# Substitutions in an antibody Fv designed against a Ustilago DUF4939 protein

The target is a DUF4939 domain-containing protein from Ustilago sp. UG-2017a: MAPPNHSERIESLEDQEPEAFTGERGHLEPFLAQVDVFLWLNPGRFINDSDQILWLSTLLRGVAHQWFYPHLSAVNPPAWLTDYPLFINQLRVCHRPKDTGSMETIGS

The starting Fv, numbered sequentially along each chain: VH: EVQLVESGGGLMRPGGSLKLSCAASGFTFSDYLMSWVRQTPEKRLEWVAYIQRDGGNKYYADTEKGRFTISRDNAKNTLYLQLSSLKIEDTAMYYCVRSHPDSMGFDYWGQGTSVTVSS VL: DIKMTQSPSSMYASLGERVTFTCKASQDVDDFVSWFQQRPGKSPKTLIYRADTLEDGVPSRFSGSGSGQDYSLTISSLEYEDMGVYFCLQNFYLPFTFGGGTKLELK

Predicted complex (target, then binder):
């Protein structure tokens, strides 16, 4: 499905950034859904995956920020800082959903 | 069906320059991260660089960043590696490599093109 | 840089034998380990990615395992075509780094 007509919705929808994610269990998937909506409404906003990852990182607070921040200055940075889908996977692995009953509950 | 064909290797003197090419076919080139990997005469494998799908972000091993430039032309399905200020240590077989979309690991390798740097 | 240590540098095995290659990372690489086979005179071929996922078209006698810093590639029953050099790679941290390889020779 194509994005909505940009010119007709620009002022009211483009200012609605997702709410911050603090690392609280059960809140990751609602956060990512808001991110997906934002990206769908703002096609072409980000030049590349790294730019998109850095933007999303500004929405990380609390333990999520504490998990992410050291990677930006690491001598050997993780490769997922360069690939958006892989970054999202890492975010999921490190901040598993609380109420899914998922078999993906891992090494916590 | 996936094919990666490297070309442009040769014999060079130290300080010289050379541009390697990799022609890709059998897949949607612009959907994939691409890498160069080299194999030394001692048979060690060394990752050289990779480039994001749209050609925007480029990542290099070590100080090779100042001497080597990775690029791509998605309209021509071609990956490039510009080698400059060549050293004897750059003697290797240079492989074009496609990255797996789910892991960034390497899933297909070309046949390689040989670069020899000697005085 | 993350050091990937493969030892021994070569090993000998008989047809039908179970063969295990090992690879040790200098720090946890979160299962971002791949295995490659290089037959004599050929380019490398990917066998395994993400520690244990078999690449399409690779025979089921190959399998991968491991976590953290310790990873293994196993051939359940060695065939003549399996002779060559086996390399591991970590691609969790930049720069990506390969192990030194283990050469598999027939007894």
């Amino acid at each position: 499905m194509a994005p909505p007509n940009h010119s007709e919705r620009i002022e009211s929808l483009e200012d609605q950034e997702p709410e911050a994610f603090t690392g609280e269990r059960g809140h990751l998937e609602p956060f990512l859904a808001q991110v997906d909506v934002f990206l769908w409404l703002n096609p072409g906003r980000f030049i590349n995956d790294s730019d998109q990852i850095l933007w999303l990182s500004t929405l990380l607070r609390g333990v999520a920020h504490q998990w992410f921040y050291p990677h930006l200055s690491a001598v050997n940075p993780p490769a997922w800082l360069t690939d958006y889908p892989l970054f999202i996977n890492q975010l999921r692995v490190c901040h598993r959903p609380k109420d899914t009953g998922s078999m993906e509950t891992i090494g916590s | 069906e996936v094919q990666l064909v490297e070309s442009g290797g040769g014999l060079m003197r130290p300080g010289g320059s050379l541009k390697l090419s990799c022609a890709a076919s059998g897949f949607t080139f612009s959907d994939y991260l691409m890498s160069w990997v080299r194999q030394t005469p001692e048979k060690r494998l060394e990752w050289v660089a990779y480039i994001q799908r749209d050609g925007g972000n480029k990542y290099y091993a070590d100080t090779e960043k100042g001497r080597f430039t990775i690029s791509r032309d998605n309209a021509k399905n071609t990956l490039y590696l510009q080698l400059s200020s060549l050293k004897i240590e750059d003697t290797a077989m240079y492989y074009c490599v496609r990255s797996h979309p789910d892991s960034m690991g390497f899933d297909y390798w070309g046949q390689g093109t040989s670069v020899t740097v000697s005085s | 840089d993350i050091k990937m240590t493969q030892s021994p540098s070569s090993m000998y095995a008989s047809l039908g034998e179970r063969v295990t290659f090992t690879c040790k990372a200098s720090q946890d690489v979160d299962d971002f380990v791949s295995w490659f086979q290089q037959r004599p005179g050929k380019s490398p071929k990917t066998l395994i990615y993400r520690a244990d996922t078999l690449e399409d078209g690779v025979p089921s006698r190959f399998s991968g395992s491991g976590s953290g810093q310790d990873y293994s590639l196993t051939i359940s029953s060695l065939e003549y075509e399996d002779m060559g050099v086996y390399f591991c790679l970590q691609n969790f941290y930049l720069p990506f780094t390969f192990g030194g390889g283990t050469k598999l020779e027939l007894k």

All structures and outcomes described here are computed predictions, plausible but untested by experiment.

1. The first variant combines light Phe92Gln and Tyr93Gln in CDR-L3. Phe92 rests against target Trp80 and forms a backbone hydrogen bond with Ala79, while Tyr93 covers target Asn76 and Pro78. The variant ranks far worse than the start, with no reliable binding pose. Flexible, polar glutamines probably cannot replace one or both flat aromatic surfaces.

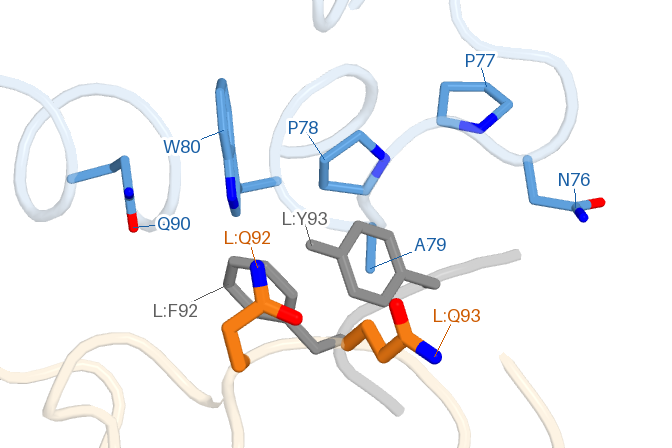
Light Phe92Gln and Tyr93Gln near target Pro78 and Trp80, with old side chains gray, new ones orange and target residues blue. Dashes in these pictures mark polar contacts in a single prediction; the text follows the consensus of the predictions, so the two can differ.

2. Heavy Asn57Asp alters a CDR-H2 residue that hydrogen-bonds to target Asn48 and Ser50. The predicted effect is positive, and this becomes the working design. Asp57 keeps the Asn48 bond and packing, though not the Ser50 bond, and light Phe32 gains contact with target Gln90. A carboxylate may be the better hydrogen-bond acceptor here.

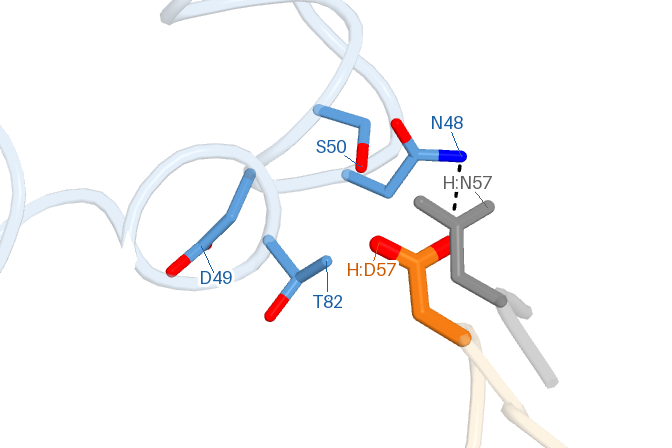
Heavy Asn57Asp beside target Asn48 and Ser50.

3. Heavy Asp57Tyr puts a ring in place of that Asn48 partner. It ranks worse, so aspartate stays. Tyrosine leans on target Ser50 without bonding to Asn48; heavy Gln52 loses a hydrogen bond to target Asp83, and the Gln90 contact disappears. This polar patch seems to prefer a short side chain.

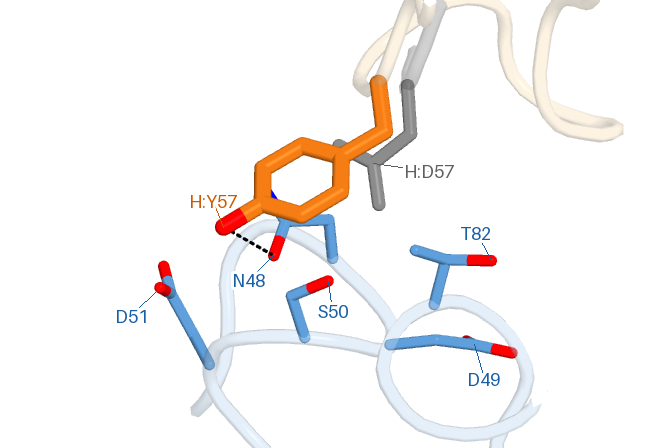
Heavy Asp57Tyr near target Asn48, Asp49 and Ser50.

4. Heavy Arg53Met replaces the CDR-H2 residue salt-bridged to target Asp83, while light Phe92Val replaces the ring against target Trp80. The predicted effect is strongly negative, and no dependable pose emerges. Methionine lacks the charge and valine the reach, so either could be responsible.

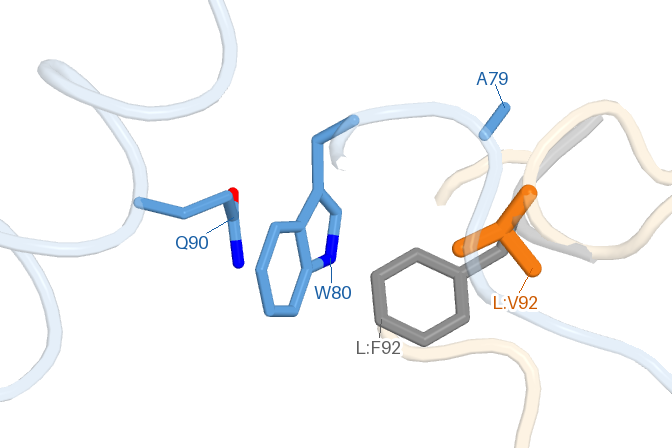
Light Phe92Val, overlaid on the earlier pose, near target Ala79 and Trp80.

5. Heavy Asp102Leu changes a CDR-H3 residue that only grazes target Leu86. The ranking is essentially unchanged, and the working design stands. Leucine makes equally little contact, suggesting that added hydrophobicity achieves little at this distance.

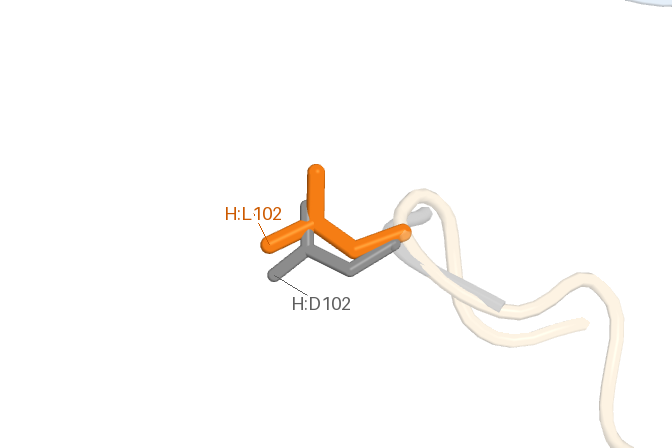
Heavy Asp102Leu, with no target residue close enough to draw.

6. Light Leu94 packs against target Ala79, and its backbone hydrogen-bonds to target Asn76 and Pro77. The substitution Leu94Glu ranks far worse, leaving the pose uncertain. Glutamate could in principle make the same backbone bonds, so the likely cost is placing a charge against a nonpolar surface.

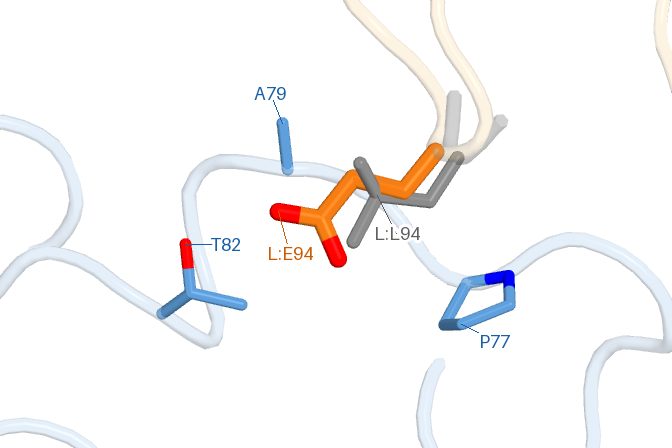
Light Leu94Glu, overlaid on the earlier pose, near target Pro77 and Ala79.

7. Heavy Arg53Tyr and light Tyr93Ile change the partner of target Asp83 and the ring over target Asn76 and Pro78. Together they have a strongly negative predicted effect, with no credible pose. Tyrosine cannot form a salt bridge, and isoleucine offers proline no aromatic face, but the two losses cannot be separated.

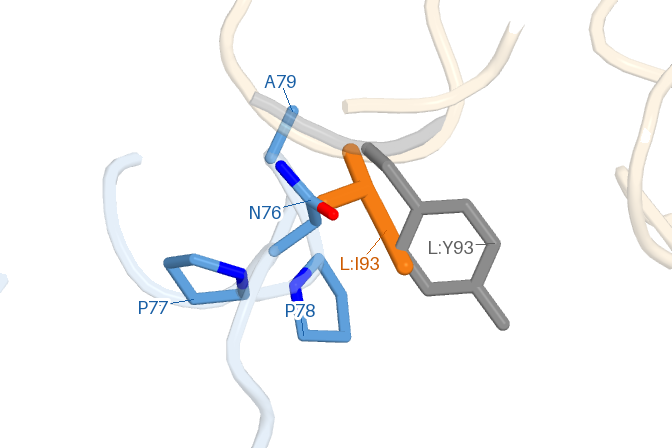
Light Tyr93Ile, overlaid on the earlier pose, near target Asn76 and Pro78.

8. Heavy Arg53His, at the Asp83 salt bridge, is paired with heavy Met104Trp, where CDR-H3 nestles against target Ala79 and Leu86. The pair ranks far worse and cannot be placed with confidence. Histidine is shorter than arginine and mostly neutral, while rigid tryptophan may crowd a space that flexible methionine fits.

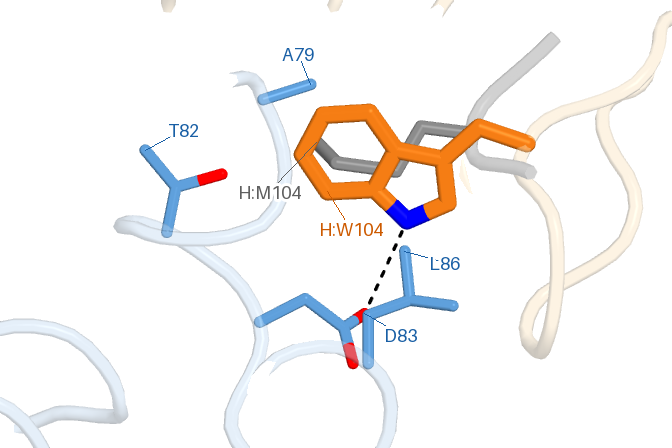
Heavy Met104Trp near target Ala79, Asp83 and Leu86.

9. Heavy Asp54Phe alters a CDR-H2 residue that just brushes target Ile47, and light Phe92Trp enlarges the ring against target Trp80. This variant ranks better and becomes the working design. Trp92 preserves the old contacts and reaches target Gln90, which light Phe32 releases. Phe54 makes no lasting contact, but neighboring Arg53 adds a salt bridge to target Asp49. Heavy Asp57 gains a bond to the target Ser50 backbone, as heavy Tyr59 loses its bond to that residue. The larger ring, the removal of a negative charge beside Arg53, or both may help.

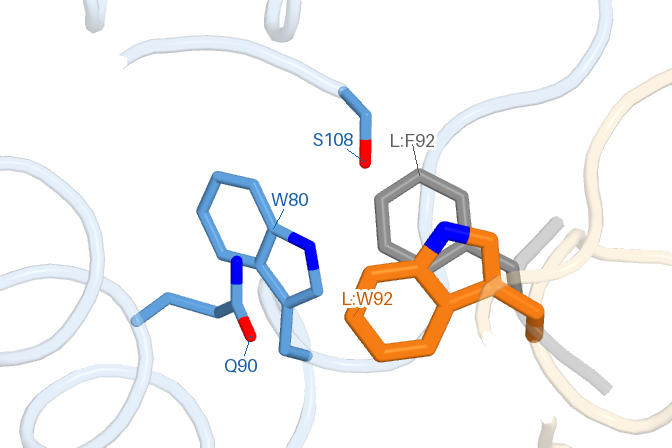
Light Phe92Trp beside target Trp80 and Gln90.

10. Heavy Tyr50Val replaces a CDR-H2 residue hydrogen-bonded to target Thr82, and light Leu94Val shortens the side chain against target Ala79. The predicted effect is strongly negative, and the pose is no longer well defined. A missing hydroxyl and gaps around the smaller valines are both plausible causes.

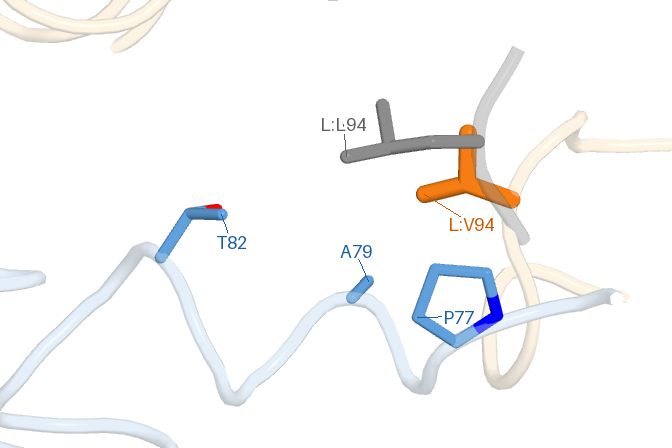
Light Leu94Val near target Pro77, Ala79 and Thr82.

11. Heavy Gln52Ser shortens a residue bonded to target Asp83 and the Thr82 backbone. Alongside it, heavy Asp57Asn restores the original amide at a position now contacting target Asn48, Asp49 and Ser50. The variant ranks far worse, without a trustworthy pose. Asparagine supported a pose at the start, so serine's short reach is the likelier problem, though neither change is isolated.

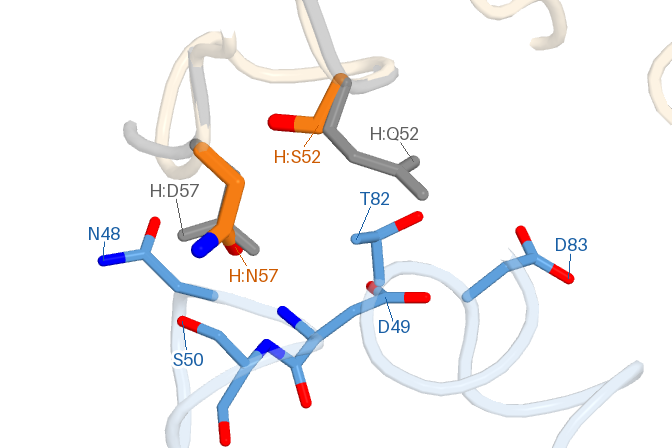
Heavy Gln52Ser and Asp57Asn, overlaid on the earlier pose, near target Asn48, Ser50, Thr82 and Asp83.

12. Heavy Arg53Asn alone replaces the residue that now bridges target Asp49 and Asp83. Its predicted effect is strongly negative. Asparagine holds no steady contact, and heavy Gln52 loses its Asp83 bond, although heavy Met104 now touches that residue. This acidic pair appears to need a long, positive side chain, consistent with variants 4, 7 and 8.

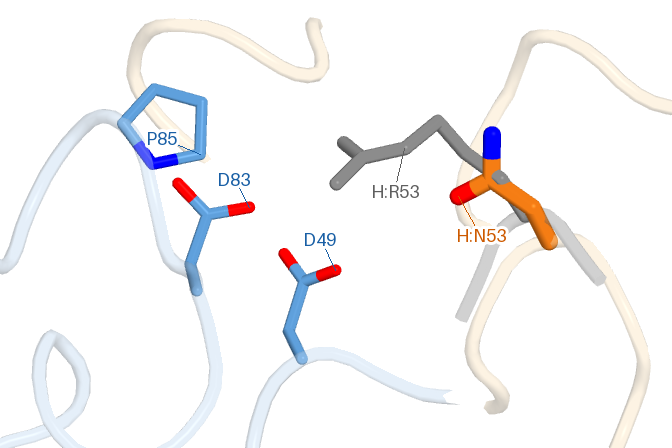
Heavy Arg53Asn near target Asp49 and Asp83.

13. Heavy Tyr50Phe removes the hydroxyl bonded to target Thr82, while light Leu94Tyr enlarges the residue against target Ala79. The combination ranks far worse. Phe50 scarcely reaches Thr82; Tyr94 bonds to it instead and retains leucine's contacts. Heavy Asp57 shifts its packing from target Asn48 to Thr82, and heavy Gln52 loses its Asp83 bond. The new hydroxyl apparently fails to compensate, perhaps because the CDR-H2 network is disturbed.

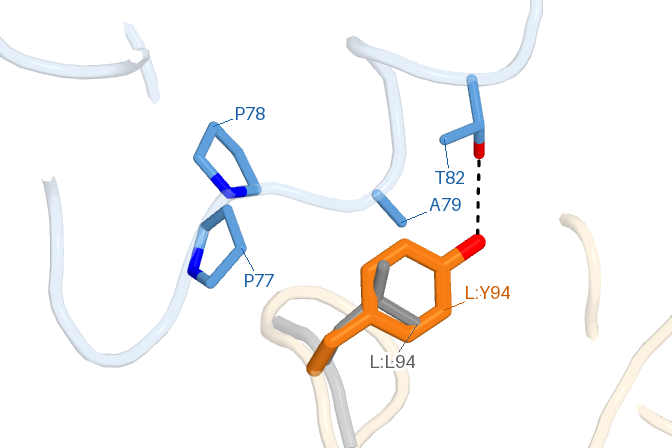
Light Leu94Tyr near target Pro77, Ala79 and Thr82.

14. Heavy Asp102Leu, at the fringe of target Leu86, is combined with light Phe32Ile, which replaces a CDR-L1 ring packed against that same leucine. The predicted effect is strongly negative, with no convincing pose. Since Asp102Leu was neutral in an earlier background, losing the Phe32 ring is the more probable cause.

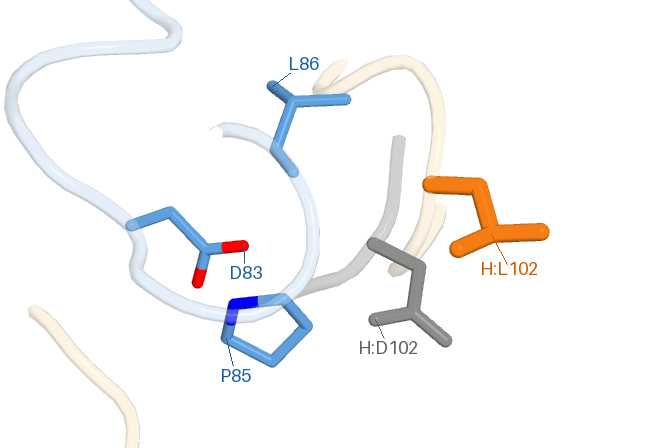
Heavy Asp102Leu with target Asp83, Pro85 and Leu86.

15. Heavy Tyr59Leu changes a CDR-H2 ring lying against target Thr82, and light Pro95Val changes a CDR-L3 residue only marginally touching target Asn76. This variant ranks far worse and yields no secure pose. Leucine may cover Thr82 poorly, or the proline may be needed to shape the loop around light Leu94.

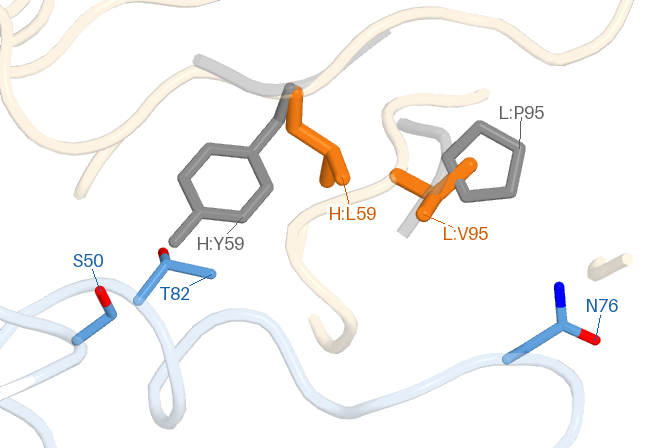
Heavy Tyr59Leu and light Pro95Val, overlaid on the earlier pose, near target Ser50, Asn76 and Thr82.

16. Light Asn91Thr alters a residue that skims target Ala79, and light Trp92Tyr exchanges the ring against target Trp80 and Gln90. The predicted effect is positive, and both are kept. Thr91 remains peripheral. Tyr92 gives up Gln90 but keeps the Ala79 backbone bond and Trp80 packing, adding a hydrogen bond to Trp80. Heavy Asp57 loses its bond to the target Asp49 backbone. The new Trp80 bond may explain the gain, although Thr91 could contribute by shaping the loop.

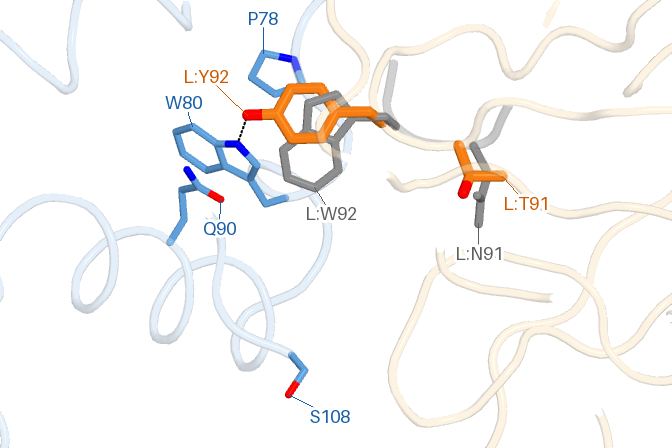
Light Asn91Thr and Trp92Tyr near target Pro78, Trp80 and Gln90.

Variant 16 is the best overall, carrying heavy Asp54Phe and Asn57Asp with light Asn91Thr and Phe92Tyr. It ranks far better than the start, and its predicted interface is moderately confident.

The final sequence: VH: EVQLVESGGGLMRPGGSLKLSCAASGFTFSDYLMSWVRQTPEKRLEWVAYIQRFGGDKYYADTEKGRFTISRDNAKNTLYLQLSSLKIEDTAMYYCVRSHPDSMGFDYWGQGTSVTVSS VL: DIKMTQSPSSMYASLGERVTFTCKASQDVDDFVSWFQQRPGKSPKTLIYRADTLEDGVPSRFSGSGSGQDYSLTISSLEYEDMGVYFCLQTYYLPFTFGGGTKLELK

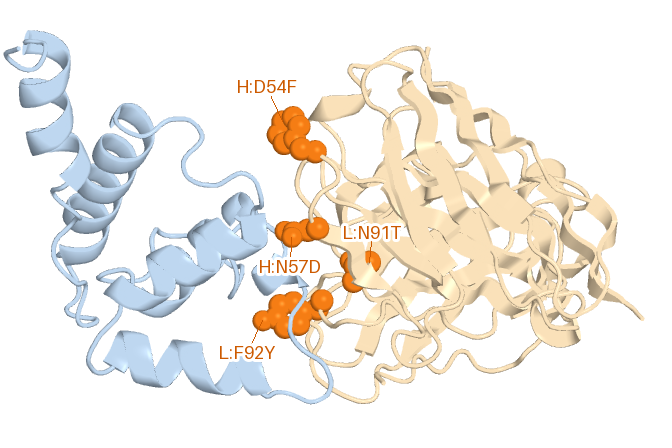
The final complex, with the target pale blue, the binder pale orange and side chains that differ from the start as orange spheres.

The predictions favor a binder that meets two kinds of surface on this target. The polar surface calls for CDR-H2 side chains of the proper charge and reach: heavy Arg53 for target Asp49 and Asp83, a short acceptor such as heavy Asp57 for Asn48 and Ser50, and heavy Tyr50, Gln52 and Tyr59 around Thr82.

Target Asn76 to Trp80, together with Leu86, favors backbone hydrogen bonds from CDR-L3 and fitted, largely nonpolar packing. This comes from aromatic rings at light 32, 92, 93 and 96, with tyrosine at 92 in the best design, and from light Leu94 and heavy Met104 against target Ala79.

The clearest changes to avoid are a neutral residue at heavy 53, a bulky ring at heavy 57 and a negative charge at light 94. Removing the contacting aromatic rings also looks unfavorable, though that evidence comes from paired substitutions.